# An antibody Fv against an armadillo repeat protein

A methionine on a helix of the target lies where the antibody's heavy and light chains meet, with a glutamate beside it. The target is an armadillo repeat-containing protein from Petrosaviidae. All structures here are computed, and every binding outcome is a prediction drawn from them rather than a measurement.

Target: MGDNLLQQSISLLHVKDPLFKRMGASRLSRYAIDDERRVRVVEMGGVPGLLNMLETGKDDKTRKEALKALVALSYSGVAAEALHQAGAVPIVNSTPNSSEHAEVEVYRSSLLKRFEELKT

Starting Fv: VH: EVQLVQSGAEVKKPGESLKISCKGSGYNFRFARIGWVRQMPGKGLEWMGIIFPLSSRARYSPSFQGQVTISADKSITTAYLQWSSLKASDTAMYYCARIWFSIALDYWGQGTLVTVSS VL: DIVMTQTPLSSPVTLGQPASISCRSSQSLFSLDVPNFLSWLQQRPGQPPRLLIYDTSNRASGVPDRFSGSGAGTDFTLKISRVEAEDVGVYYCMQSNPLSATFGGGTKVEIK

Numbering is sequential along each chain, and binder residues are marked heavy or light. Each design is made from, and compared with, the parent sequence, meaning the best one so far.

## The CDR1 loops

Is the light F30H variant predicted to be the better binder? No, it is predicted to be comparable. The CDR-L1 phenylalanine only grazes target S11, and histidine finds no lasting partner, so little seems to be at stake. The starting Fv remains the parent sequence.

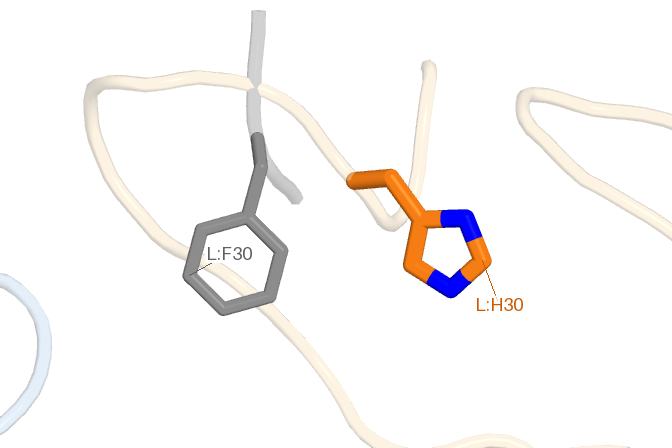
Light F30H, with the old side chain gray and the new one orange; target residues, blue in other close-ups, are too distant to be drawn. These views use one predicted model apiece and draw its polar contacts as dashes; only those that persist from model to model count as bonds in the text.

Is heavy F31P/light L32V expected to make a weaker binder? Yes, a far weaker one, and the pair is dropped. In the parent, heavy F31 lies against target V78, E81, A82 and Q85, and light L32 meets target F20. The variant cannot be placed reliably. Losing the broad aromatic face is a plausible cause, though the shorter light-chain residue may contribute.

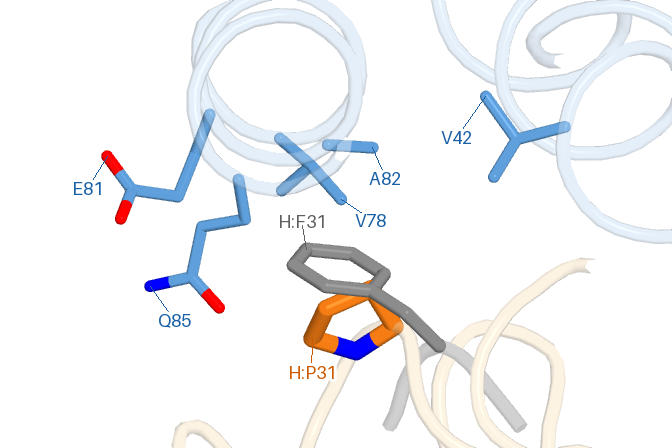
Heavy F31P beside target V42, V78, E81, A82 and Q85.

What is the expected binding outcome of light F37N? Binding is probably unchanged. The CDR-L1 ring rests on target H14, while asparagine makes no consistent contact, which suggests that this ring pairing is dispensable. The parent sequence stands.

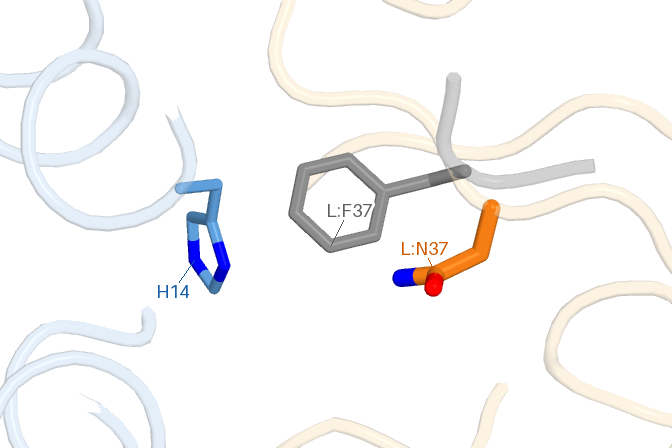
Light F37N beside target H14.

## CDR-H2 and its surroundings

Which is predicted to bind more tightly, heavy R57Y/light L99V or the parent sequence? The parent, by a wide margin, so it stays. Heavy R57 forms a salt bridge with target D3, despite lying near target R40, and light L99 in CDR-L3 touches the central methionine, target M44. With the charge removed and the leucine shortened, no convincing complex emerges. Either change could be responsible.

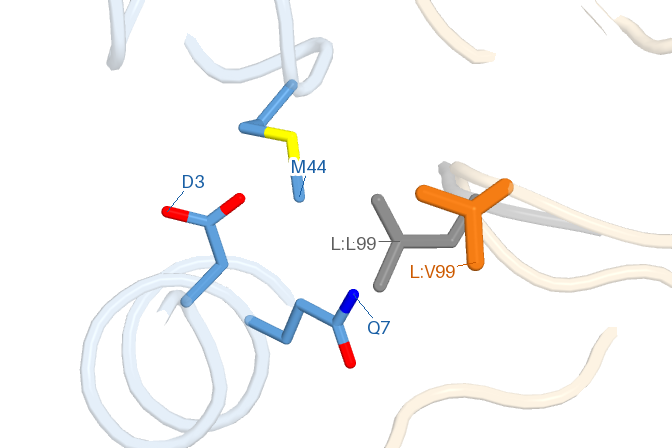
Light L99V with target D3, Q7 and M44.

Does heavy L54F make the modelled binder stickier? No, it is about equally sticky, and leucine is retained. Leucine touches target V39, E43 and V78, and the larger ring also reaches V42 and A82. Meanwhile heavy R30 trades its salt bridge with target E81 for a hydrogen bond to Q85. The gains and losses may cancel.

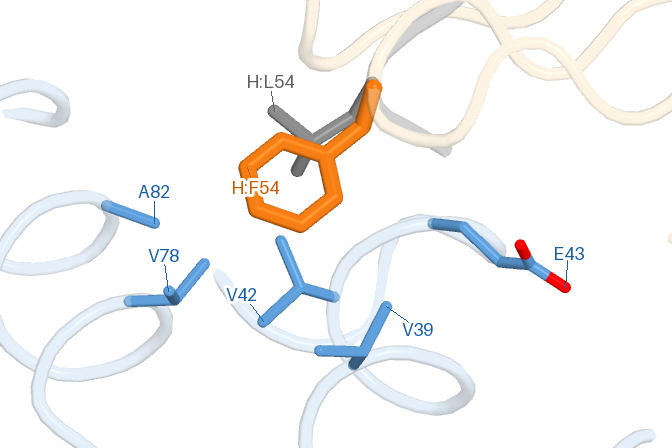
Heavy L54F among target V39, V42, E43, V78 and A82.

How is heavy F52R/R57E predicted to affect complex formation? It is strongly disfavored, and neither change is kept. Heavy F52 covers target E43 and M44 in the parent, and heavy R57 pairs with target D3. The variant has no dependable binding geometry. Burying a charge in place of the ring could be costly, as could facing an aspartate with a glutamate.

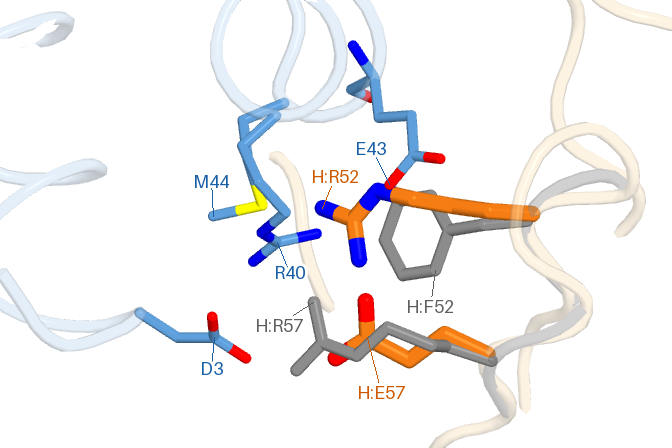
Heavy F52R/R57E laid onto the parent's pose, with target D3, R40, E43 and M44.

## The CDR-H1 edge and the central loops

Is the heavy N28S variant predicted to be the better binder? Yes, far better, and it becomes the parent sequence. Asparagine in CDR-H1 merely brushes target Q85, whereas serine hydrogen-bonds to it. Heavy R33 also gains a hydrogen bond to the backbone of target V42, and heavy R57 settles against target E43. The smaller polar side chain may let the heavy chain seat more closely.

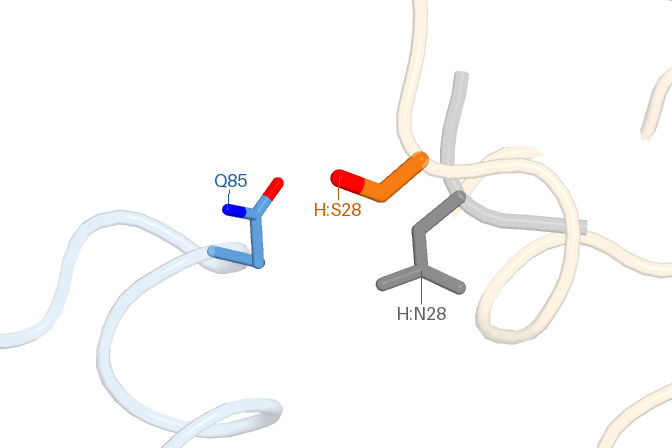
Heavy N28S beside target Q85.

Is heavy F101W/light P98S expected to weaken binding? No, predicted binding is about unchanged, and the parent stays. In CDR-H3, phenylalanine touches target P48, Q85 and A86, while tryptophan meets H14, P48 and N52 in a shifted pose. Light P98 rests on target M44, but serine only skims it and Q7. The larger ring might offset the looser light-chain contact, or both changes might be neutral.

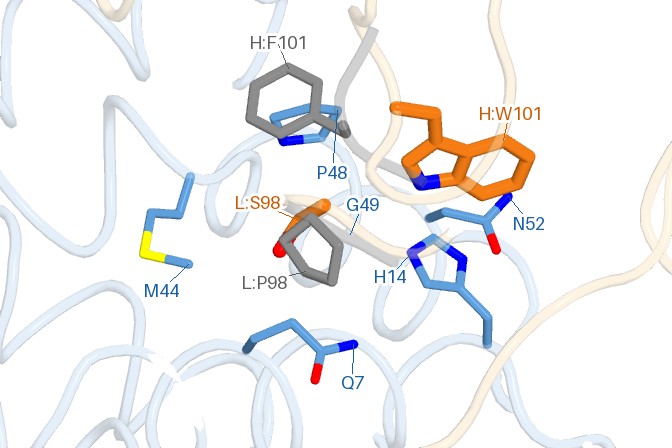
Heavy F101W/light P98S with target Q7, H14, M44, P48 and N52.

What is the expected outcome of heavy F52N? Binding is probably greatly diminished, so phenylalanine stays. In this parent the CDR-H2 ring lies across target V42 and E43, and with asparagine the Fv finds no reliable placement. A small amide apparently cannot replace a broad nonpolar surface against this helix.

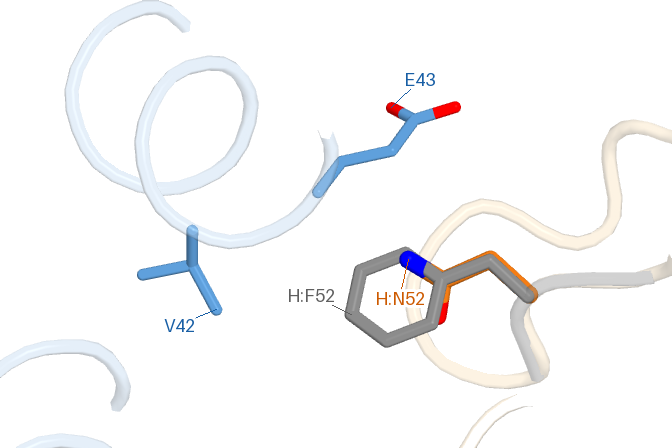
Heavy F52N laid onto the parent's pose, with target V42 and E43.

Which is modelled to bind more tightly, heavy R33E/light P98L or the parent sequence? The parent does, by far, and is retained. Heavy R33 in CDR-H1 donates hydrogen bonds to the backbone of target V42 and E43, which glutamate cannot do. Leucine might also fit poorly where light P98 meets target M44. The variant's pose is uncertain, and the two effects cannot be separated.

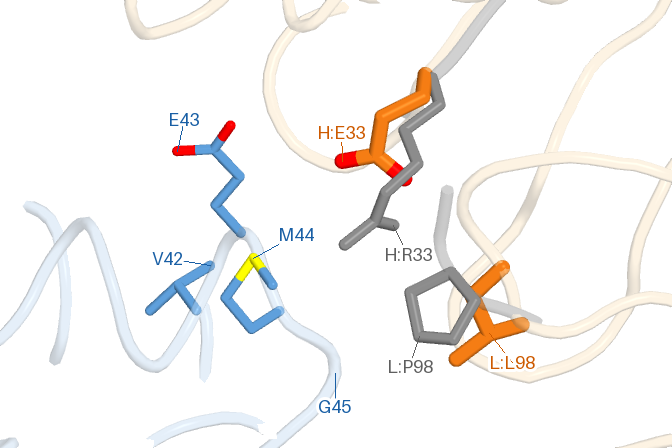
Heavy R33E/light P98L laid onto the parent's pose, with target V42, E43, M44 and G45.

Does heavy R57Y alone make the modelled binder stickier? No, it is far less sticky, and the change is discarded. Here arginine lies along target R40 and E43 and forms a salt bridge with E43. Tyrosine yields no trustworthy complex even with light L99 intact, suggesting that this acidic patch favors a long, positive side chain despite the nearby target arginine.

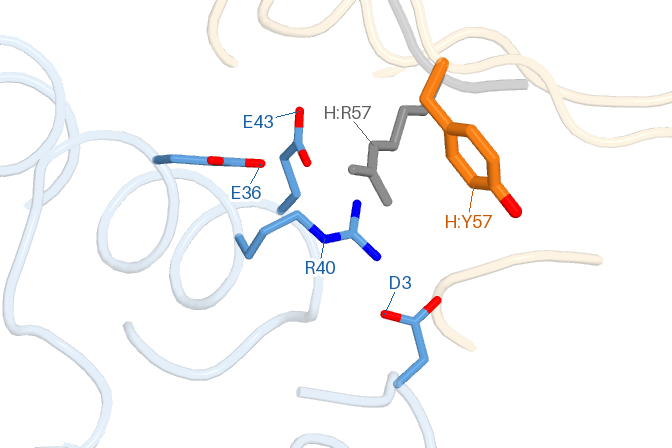
Heavy R57Y with target D3, E36, R40 and E43.

## The light-chain loops and the heavy-chain rim

How is light P35I/P98Y predicted to affect complex formation? It is favored, and both changes enter the parent sequence. Light I35 keeps proline's contacts with target S11 and H14 and adds a backbone hydrogen bond to S11, perhaps because it has the amide hydrogen that proline lacks. Light Y98 extends the contact with target M44 to G45 and P48. The backbones of light S31 and L32 also gain bonds to target S11, while light D33 switches from S11 to Q8. Neither change can be credited alone.

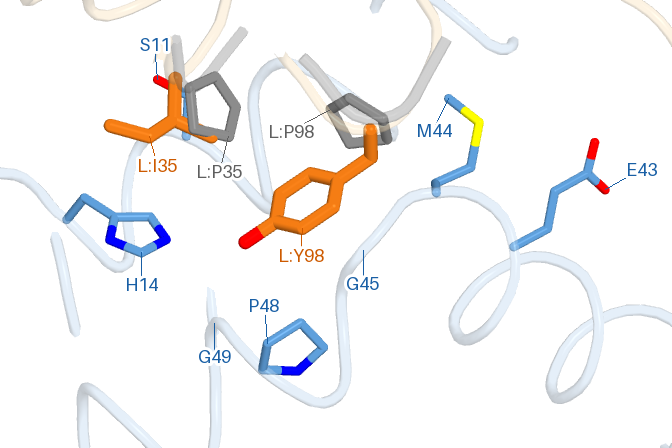
Light P35I/P98Y with target S11, H14, M44, G45 and P48.

Is the heavy S28H/R59K variant predicted to be the better binder? No, it is predicted to be worse and is set aside. Histidine preserves the hydrogen bond to target Q85 and adds packing there. Lysine in CDR-H2, however, loses arginine's salt bridge with target D3, possibly through shorter reach. Light S31 and L32 also lose their bonds to target S11, so the cost may be shared.

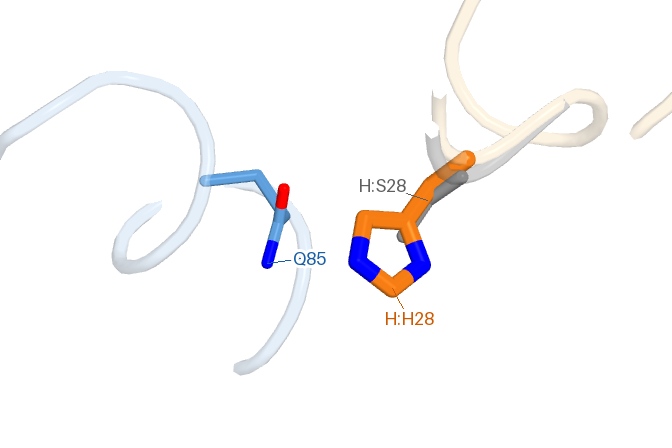
Heavy S28H beside target Q85.

Is light I35L/L99Y expected to make a weaker binder? Yes, a weaker one, so the parent stands. Light L35 retains isoleucine's contacts with target S11 and H14, while light Y99 keeps target M44 and adds packing and a hydrogen bond at Q7. These local contacts do not explain the decline. It may reflect a disturbed CDR-L1, where light S31 and L32 release target S11 and light V34 leaves target Q7.

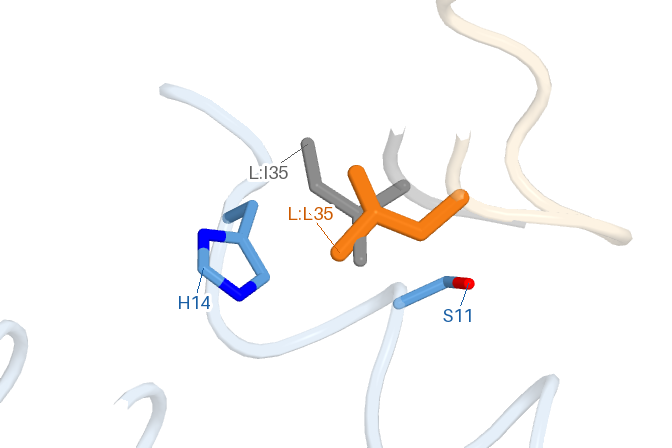
Light I35L beside target S11 and H14.

## The CDR3 loops and their neighbors

What is the expected outcome of light Y98K? Binding is probably much diminished, and tyrosine is kept. Its ring spans target M44, G45 and P48, whereas lysine hardly reaches M44. The bonds from light S31 and L32 to target S11 disappear too. A flexible, charged side chain seems ill suited to this nonpolar patch.

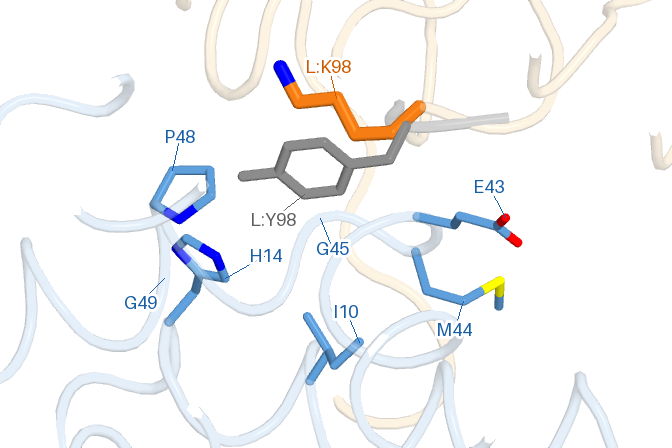
Light Y98K with target residues including M44, G45 and P48.

Which is predicted to bind more tightly, heavy S102P or the parent sequence? The variant, which becomes the parent. Serine in CDR-H3 has only a glancing contact with target P48, while proline sits against target H14 in a shifted pose. Heavy R33 gains hydrogen bonds to target Q7 and the M44 backbone but loses its bond to E43. Heavy F31 exchanges target E81 and Q85 for V42. Proline may help by stiffening the loop as well as adding nonpolar contact.

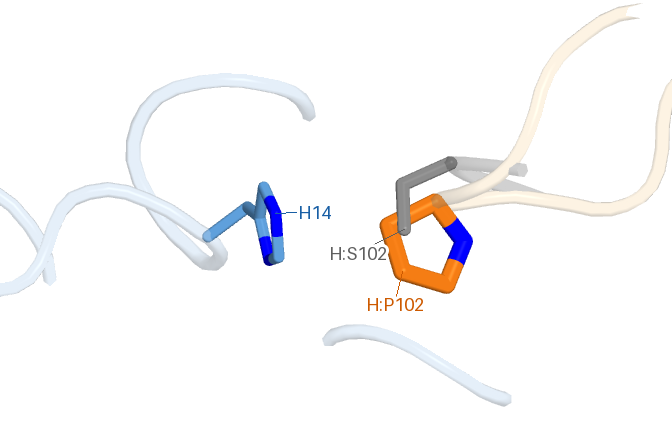
Heavy S102P beside target H14.

Does heavy L54V/F101D make the modelled binder stickier? No, it is far less sticky, and the pair is rejected. Heavy L54 covers target V39, V42, E43 and V78, but valine reaches only V78. Heavy F101 nestles among target I10, S11, H14, G45 and G49, while aspartate touches only P48. Both changes remove nonpolar surface, and partly burying an acid may add to the cost.

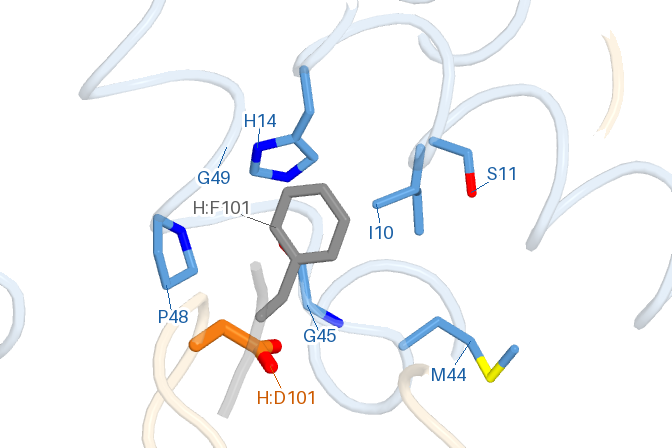
Heavy F101D with target I10, S11, H14, G45, P48 and G49.

## The whole interface

The best design overall carries heavy N28S/S102P and light P35I/P98Y, and is predicted to bind far better than the start.

Its sequence: VH: EVQLVQSGAEVKKPGESLKISCKGSGYSFRFARIGWVRQMPGKGLEWMGIIFPLSSRARYSPSFQGQVTISADKSITTAYLQWSSLKASDTAMYYCARIWFPIALDYWGQGTLVTVSS VL: DIVMTQTPLSSPVTLGQPASISCRSSQSLFSLDVINFLSWLQQRPGQPPRLLIYDTSNRASGVPDRFSGSGAGTDFTLKISRVEAEDVGVYYCMQSNYLSATFGGGTKVEIK

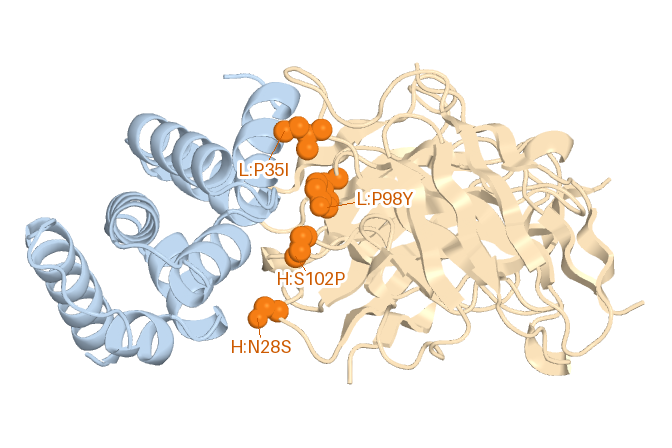
The final complex, with the target pale blue, the binder pale orange and side chains that differ from the start as orange spheres.

The predictions favor nonpolar cover around target V42 to P48, flanked by arginines. Single changes give the clearest support for an aromatic ring at heavy 52, arginine at heavy 57 near target D3 and E43, a small hydrogen-bonding serine at heavy 28, and proline at heavy 102. Tyrosine is much preferred to lysine at light 98, although in the final pose it lies against target Q7. Heavy 54 accepts leucine or phenylalanine.

Paired changes suggest, less firmly, keeping rings at heavy 31 and 101, arginines at heavy 33 and 59, isoleucine at light 35 and leucine at light 99. Light 30 and 37 tolerate the polar replacements tried in the starting Fv. The predictions argue against removing positive charge near target D3 and E43, replacing central rings with small polar or charged groups, and assuming that a bulkier side chain with more contacts must bind better.